The starting design is a 66-residue, two-helix minibinder that lies against a DNA polymerase beta domain protein region from Caldicellulosiruptor.

Target sequence: MEQKTKFKDIQLRQDLEQITQELKKIYGDKLIKVILFGSYATEKYDLESDVDIAVLVDLDEDQLKKYEDSLDAIATEFGYKTLKVFSIIDFPFRKFEKLKEILPFYKSIEEKGIVLYG

Starting binder sequence: NRLRRIFRLKRAIIRYLLNAGEILLEVEKEIASGGSIEEIVEKLSEASDNLHQAKKNAKELKRAKQ

Predicted complex (target, then binder):
Amino acid sequence: MEQKTKFKDIQLRQDLEQITQELKKIYGDKLIKVILFGSYATEKYDLESDVDIAVLVDLDEDQLKKYEDSLDAIATEFGYKTLKVFSIIDFPFRKFEKLKEILPFYKSIEEKGIVLYG
Amino acid sequence: NRLRRIFRLKRAIIRYLLNAGEILLEVEKEIASGGSIEEIVEKLSEASDNLHQAKKNAKELKRAKQ
């Protein structure tokens, strides 16, 4: 997988690629996009900053719960490996598309996020 | 475990906040269209419940990260 931007931290780039591969295994063809957002996407992070990852999926809100344990497992694995908090949050793709120019949270992901997949 | 708790709390906070925001957009549309007072009250109550849950989870997350 090719990332759209270069990260100064080579290990972070490799970890993000591995996380993306795990997400593809979990969601299959339902996985639409993976987006790095928050302080790491805007280069305003410090040692205490979470690595925030948005996972846009072709699922409805009520279908997301069945993936919760799998997302936790990915975040836990990479959290222990890297000593960073990987905050991985899935969202219905259709809701994101509907609200990305309206709600500040979605808008920030759309405008300032770095697409890792999709 | 503690990391799993932190991840779930952060997701819950964000989901509750986004839910509240979406409901408030619906309230604005109902007001603009001269809609039902009963519907407006019900939606405001639902938004308030979501904000309460977001706040509760945020306090817990703050404690868990200490």

The binder's first helix forms the interface. Near its beginning, L3 rests against the target's Y80, and F7 against the target's A75, T76 and V85. The binder's R4, R8, K10, R11 and R15 form salt bridges with acidic target residues, while R11 and R15 also hydrogen-bond to the backbone of a target strand. Farther along, I14, L18 and L25 meet a hydrophobic stretch that includes the target's F91, I102, L103 and F105, and the binder's E22 pairs with the target's K95.

All structures and binding effects here are computational predictions rather than experimental measurements. Each mutant is compared with the parent sequence, the best design so far, and substitutions always refer to the binder.

## Mutant 1: F7→M/E22→I

With F7→M/E22→I, the modelled complex seems about as tightly bound as before. M7 keeps the target's A75 and T76 and trades V85 for F86. I22 gives up the salt bridge to the target's K95 but touches both L99 and L103. New nonpolar contact may offset the lost charge pair. The parent sequence stays.

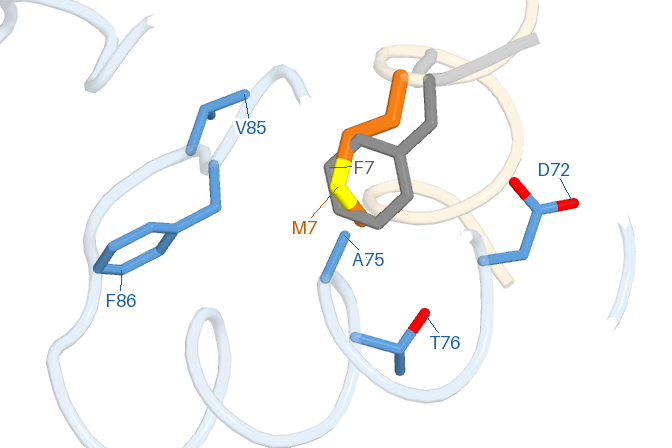
F7→M with the target's D72, A75, T76, V85 and F86, showing the old side chain in gray, the new one in orange and target residues in blue. Here and below, any dashes link polar atoms that lie close in one sampled model; the text counts only contacts that most of the models share.

## Mutant 2: E22→Y

With E22→Y in place, the target is predicted to be engaged about as well as by the parent sequence. Tyrosine stays against the target's L99 and replaces the K95 salt bridge with a hydrogen bond to K98. Its ring and polar tip seem an even exchange for glutamate at this partly greasy, partly charged site. It is not adopted.

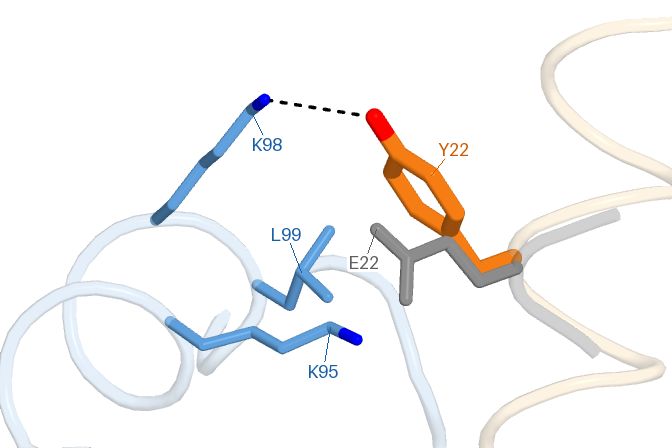
E22→Y with the target's K95, K98 and L99.

## Mutant 3: F7→M

According to the structural model, F7→M alone leaves binding essentially unaffected. The flexible methionine now lies against the target's D72 and A75, away from T76 and V85. An aromatic ring appears dispensable here, but the parent sequence is unchanged.

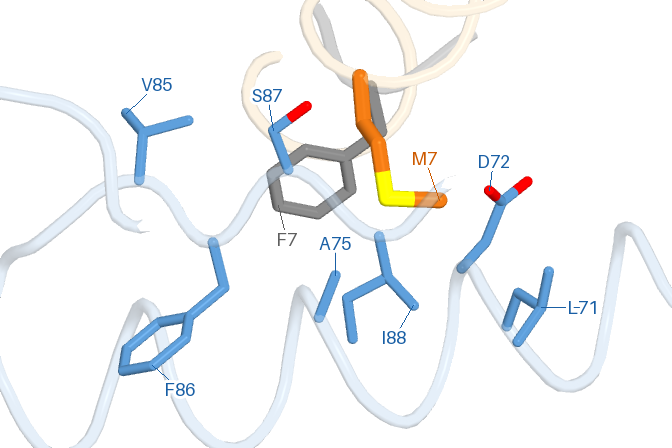
F7→M among the target's L71, D72, A75 and V85 through I88.

## Mutant 4: F7→L

F7→L is predicted to strengthen binding. Leucine leaves the target's A75, T76 and V85 and settles against S87. The binder's L3 moves from the target's Y80 onto T76 and V85, and the binder's R15 gains contact with the target's I89. A compact, branched side chain may let the helix seat better than either phenylalanine or methionine does. This mutant becomes the parent sequence.

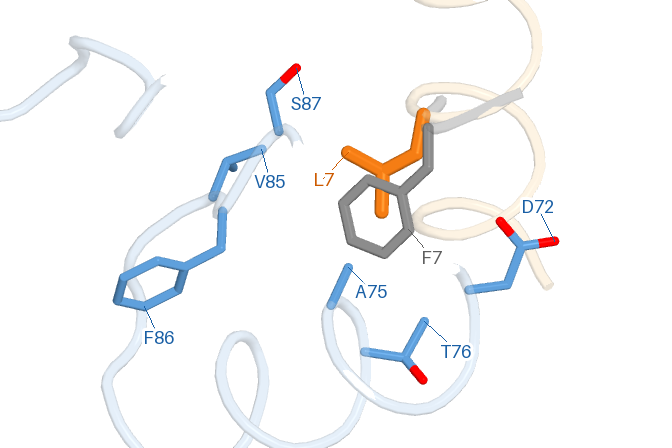
F7→L with the target's D72, A75, T76, V85, F86 and S87.

## Mutant 5: E22→D

Once E22→D is made, the predicted interaction is severely undermined. Aspartate still touches the target's L99 but loses both the salt bridge and the packing with K95. The lost bridge is unlikely to be the whole reason, since isoleucine and tyrosine did without it in the starting design. Aspartate may also offer too little nonpolar surface, and it is a poor helix former. E22 stays.

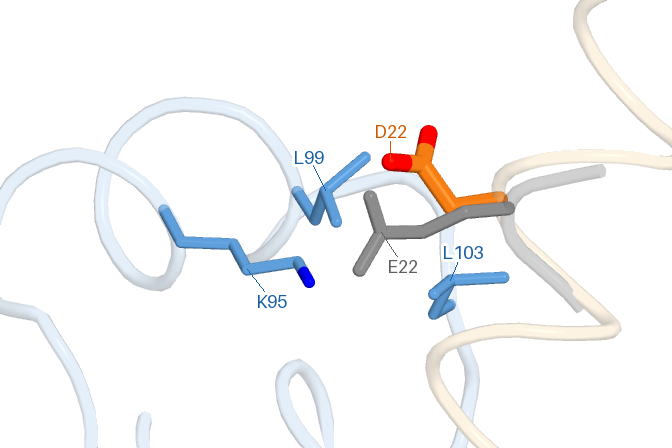
E22→D with the target's K95, L99 and L103.

## Mutant 6: R11→V/E22→N

With R11→V/E22→N, the complex seems far more loosely bound, and the model cannot place the binder reliably. In the parent sequence, R11 pairs with the target's E68 and D72, hydrogen-bonds to the I88 backbone and lies against I89. Valine cannot make those polar bonds, and asparagine lacks the charge and reach of E22. Either change could be responsible, and both are dropped.

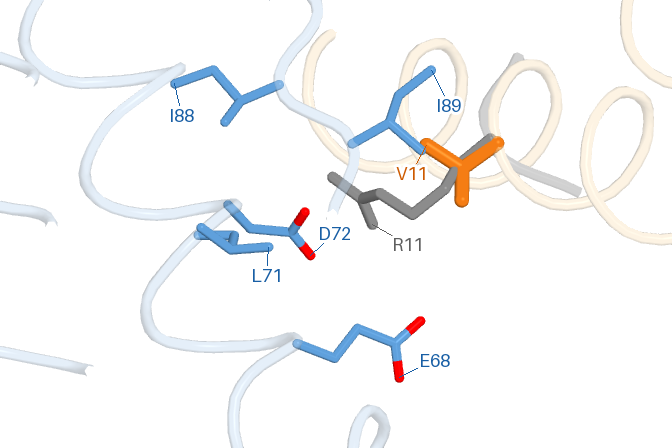
R11→V with the target's E68, L71, D72, I88 and I89.

## Mutant 7: R11→L

With R11→L in place, predicted engagement is much worse than with the parent sequence. Leucine contacts the target's I88 and I89, but the salt bridges and backbone hydrogen bond vanish. The binder's R8 also loses the target's E68. Hydrophobic contact apparently cannot replace arginine's ability to link an acidic helix with the neighboring strand, so R11 stays.

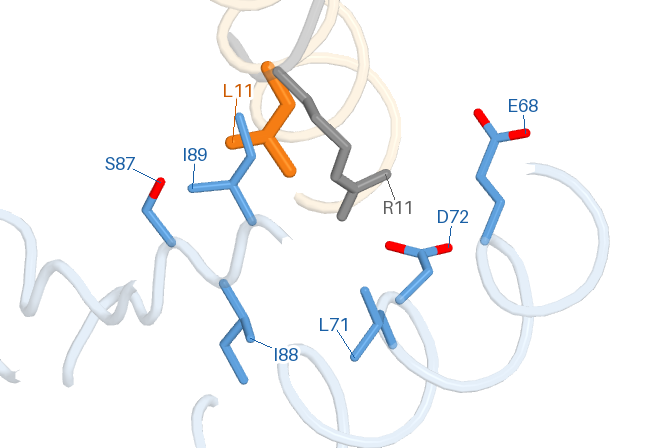
R11→L with the target's E68, L71, D72, S87, I88 and I89.

## Mutant 8: R8→K/E38→K

The structural model indicates that R8→K/E38→K decreases binding. K8 still pairs with the target's E68 and D72 but no longer with D69, and the binder's R11 loses its backbone hydrogen bond. Lysine's small amino group may span this acidic cluster less well than arginine's broad guanidinium. Position 38, in the second helix, has no lasting target contact either way, though its charge reversal could contribute. Neither substitution is kept.

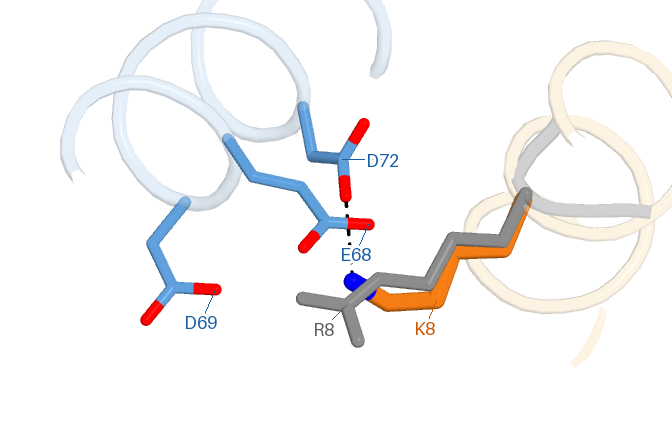
R8→K with the target's E68, D69 and D72.

## Mutant 9: S48→G

S48→G leaves predicted binding about as it is. Neither residue makes steady contact with the target from this second-helix position. The binder's R15 loses a salt bridge that it makes to the target's E61 in the parent sequence, at no evident cost. The substitution is not adopted.

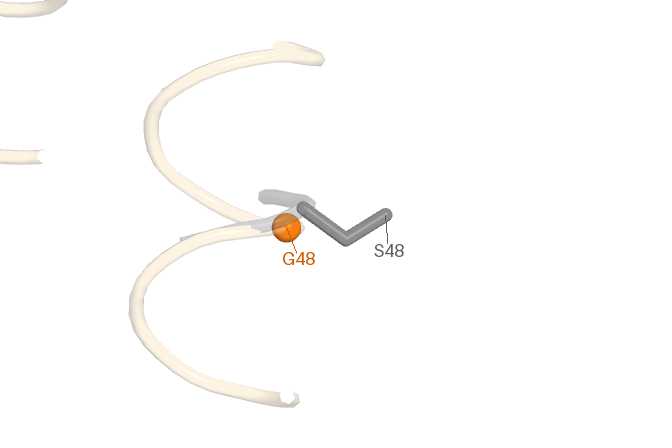
S48→G, with no target residue near enough to show.

## Mutant 10: E30→A/S48→G

Once E30→A/S48→G is made, the modelled interaction is largely preserved. Position 30 belongs to the first helix but, like position 48, stays clear of the target before and after the change. The parent sequence remains.

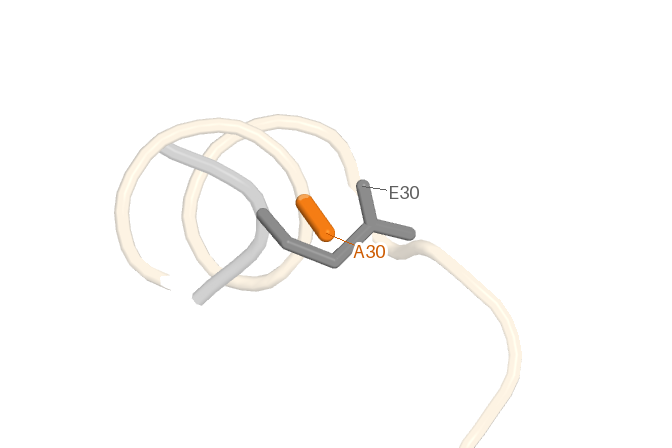
E30→A, which has no target residue close by.

## Mutant 11: L18→Y

With L18→Y, the modelled complex seems much more loosely bound. Leucine nestles among the target's F91, F105 and Y106, whereas tyrosine loses F105 and reaches toward K95. Farther away, the binder's L3 and L7 lose the target's V85 and S87, respectively. The larger, polar-tipped ring probably fits this aromatic cluster poorly and shifts the helix. L18 stays.

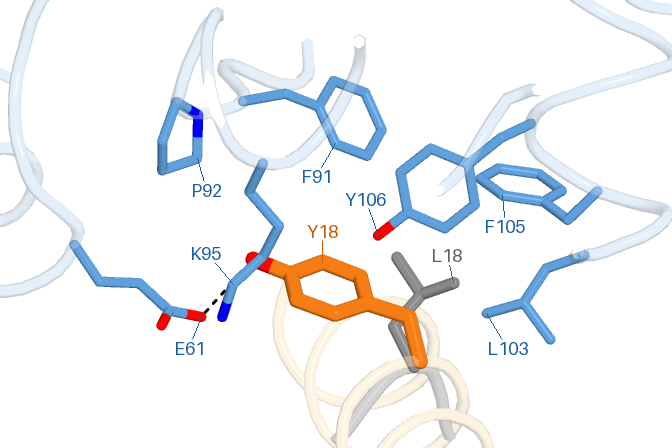
L18→Y with the target's E61, F91, P92, K95, L103, F105 and Y106.

## Mutant 12: L18→I

With L18→I in place, the target is expected to be engaged less well than by the parent sequence. Isoleucine touches the same target residues, F91, F105 and Y106. The binder's R15 loses the target's E61, but that also happened harmlessly with S48→G, so the contacts do not explain the decline. Branching next to the backbone may suit the site or the helix less well. Leucine is retained.

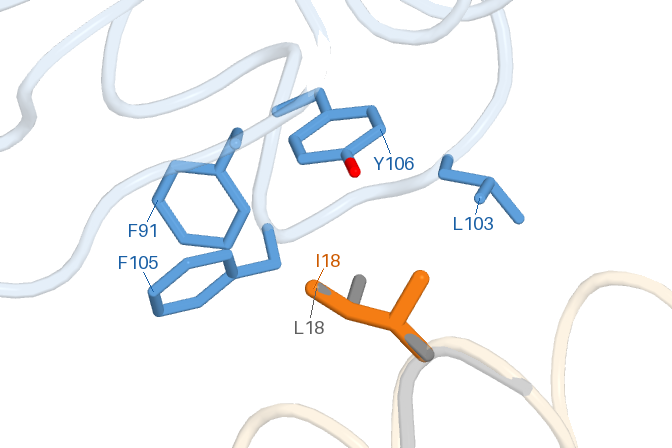
L18→I with the target's F91, L103, F105 and Y106.

## Mutant 13: R8→Y/I14→L

According to the model, R8→Y/I14→L sharply decreases binding. Y8 only grazes the target's E68 and forms none of arginine's salt bridges. L14 keeps the target's F105 but loses I89 and F91, and the binder's K10 comes away from the target's D52 and S87. Charge pairing and hydrophobic fit both suffer, so the loss cannot be assigned to one substitution. Both are discarded.

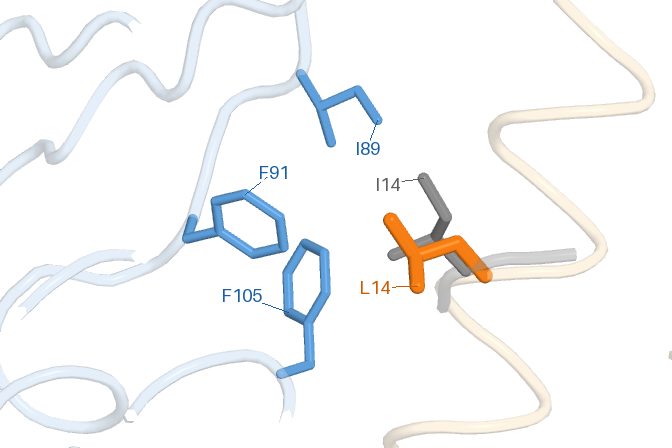
I14→L with the target's I89, F91 and F105.

## Mutant 14: N1→Y/G21→L

The predicted effect of N1→Y/G21→L is to weaken binding. At the binder's tip, tyrosine only brushes the target's Y80, as asparagine does. L21 sits against the target's L103, which glycine hardly reaches, and the binder's E22 gains a salt bridge to the target's K98. However, the binder's I14 and R15 lose the target's F91 and I89, respectively. Bulk at position 21 may lever the helix off the strand, though its effect is not isolated. The pair is not kept.

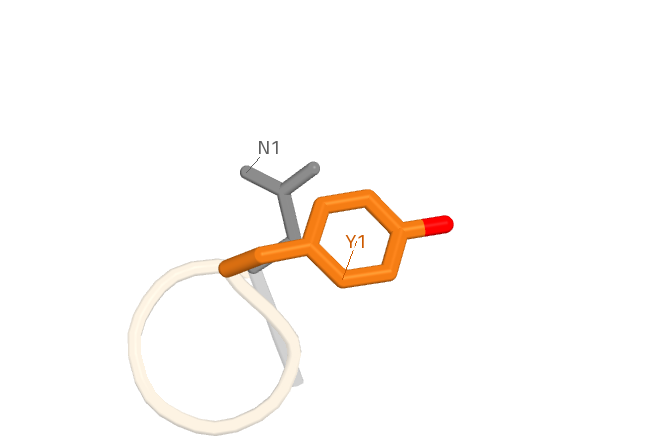
N1→Y, with no target residue close enough to be drawn.

## Mutant 15: R8→N

Once R8→N is made, the computed interaction is weaker. Short, neutral asparagine forms no salt bridges with the target's E68, D69 or D72, and only skims D72. As in the K8 mutant, the binder's R11 loses its hydrogen bond to the target's I88 and R15 leaves the target's I89. This suggests that R8, which stays, also helps position its neighbors.

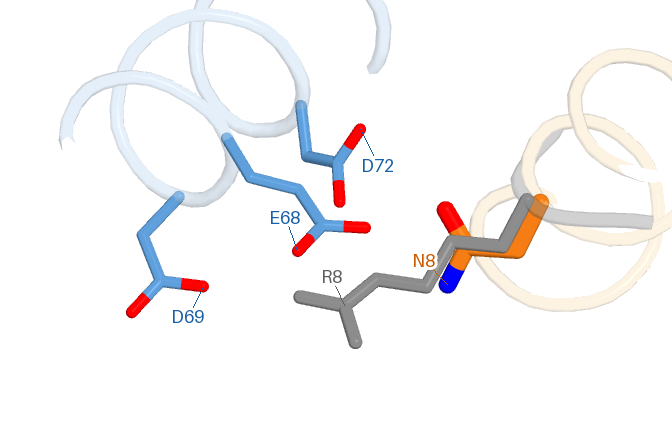
R8→N with the target's E68, D69 and D72.

## Mutant 16: I14→V/R15→W

With I14→V/R15→W, the predicted complex seems more loosely bound. V14 retains the target's I89, F91 and F105. W15 finds the target's L64 and F91 but gives up I89, the salt bridges to E61 and D90, and the hydrogen bond to the D90 backbone. The binder's R4 also loses its bridge to the target's D72. The lost polar bonds are a plausible cause, although the smaller valine may contribute. The parent sequence stands.

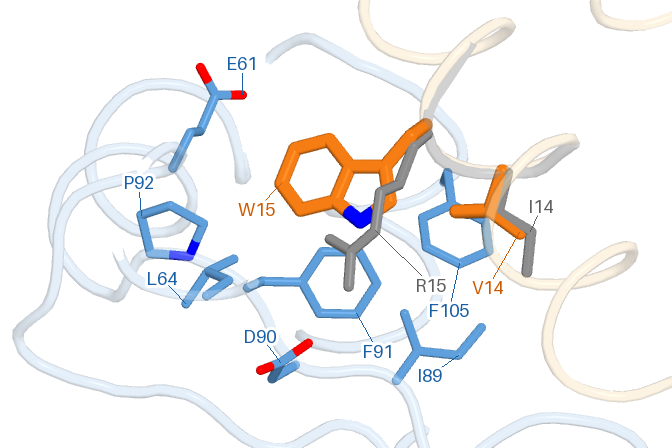
I14→V/R15→W with the target's E61, L64, I89 through P92 and F105.

## Mutant 17: L25→H/K65→R

With L25→H/K65→R in place, the target is predicted to be engaged better than by the parent sequence. H25 keeps the target's I102 but releases L103. Near the end of the second helix, R65 forms a salt bridge with the target's D50, where lysine has no stable contact. The binder's L7 also gains the target's A75, while R15 lets go of the target's E61. An anchor from the second helix could explain the gain, but neither substitution is tested alone. Both enter the parent sequence.

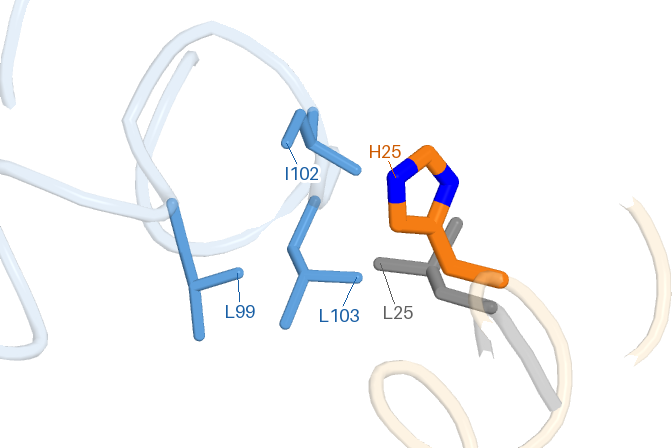
L25→H with the target's L99, I102 and L103.

## Mutant 18: R15→K/G21→E

In the structural model, R15→K/G21→E decreases binding. K15 keeps both bonds to the target's D90 and adds a salt bridge to E61, but loses I89. E21 makes only glancing contact with the target's L103, P104 and F105, and the binder's L7 and K10 lose packing and a hydrogen bond, respectively, at the target's S87. Lysine may cover the strand less well, or glutamate may sit badly beside a nonpolar surface. Neither is carried forward.

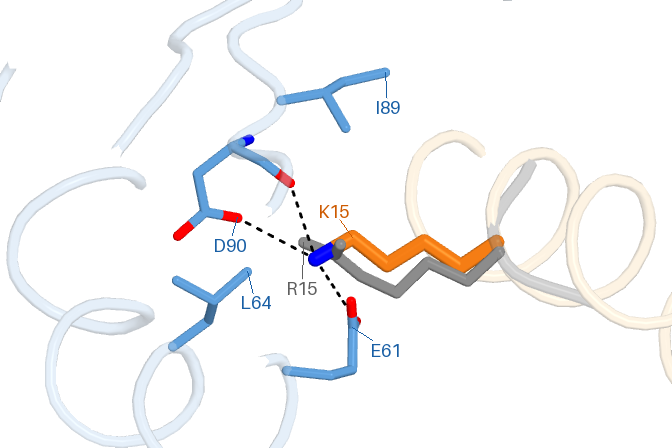
R15→K with the target's E61, L64, I89 and D90.

## Mutant 19: K59→I

K59→I makes little difference to predicted binding. This second-helix position holds no steady contact with the target as either lysine or isoleucine, so the added hydrophobic surface finds no partner. The parent sequence is unchanged.

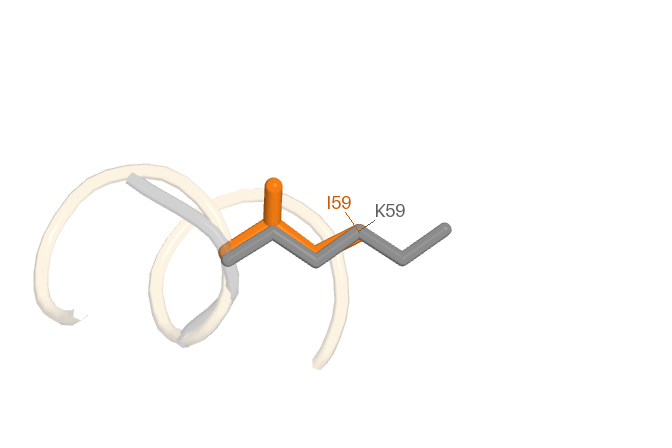
K59→I, with no target residue nearby to display.

## The resulting design

The best design overall is mutant 17, which carries F7→L/L25→H/K65→R. It is predicted to bind far better than the starting design, and its interface is modelled with confidence.

Final binder sequence: NRLRRILRLKRAIIRYLLNAGEILHEVEKEIASGGSIEEIVEKLSEASDNLHQAKKNAKELKRARQ

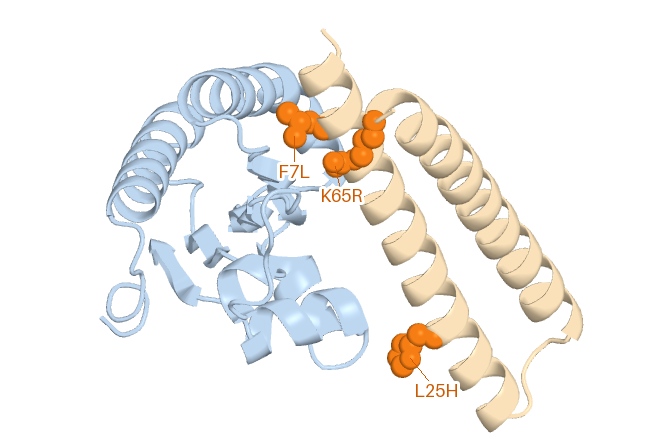
The whole final complex, with the target in pale blue, the binder in pale orange and the side chains that differ from the start as orange spheres.

## What this target wants

The predictions favor a helix that presents long, positively charged side chains to the target's acidic surface. The binder's R8 spans the target's E68, D69 and D72, and R11 links D72 to the backbone of I88. Replacing either arginine alone lowers predicted binding, drastically so with R11→L. The binder's R15 holds the target's I89 and D90, and R4 and K10, never varied, add further salt bridges.

The hydrophobic positions appear to need the right shape. Leucine is favored over phenylalanine or methionine at position 7, and over tyrosine or isoleucine at position 18, amid the target's F91, F105 and Y106. The binder's I14 spans the target's I89, F91 and F105, though it is only ever changed alongside another residue. Position 22 accepts glutamate or, in the starting design, a sizable uncharged side chain against the target's L99. H25 and R65 are favored as a pair, beside the target's I102 and D50.

The predictions argue against removing the central arginines, enlarging L18 to tyrosine or shortening E22 to aspartate. Both mutants that add a side chain at G21 also fare worse, although each carries a second substitution. The changes tried at positions 30, 48 and 59, away from the target, bring no predicted gain.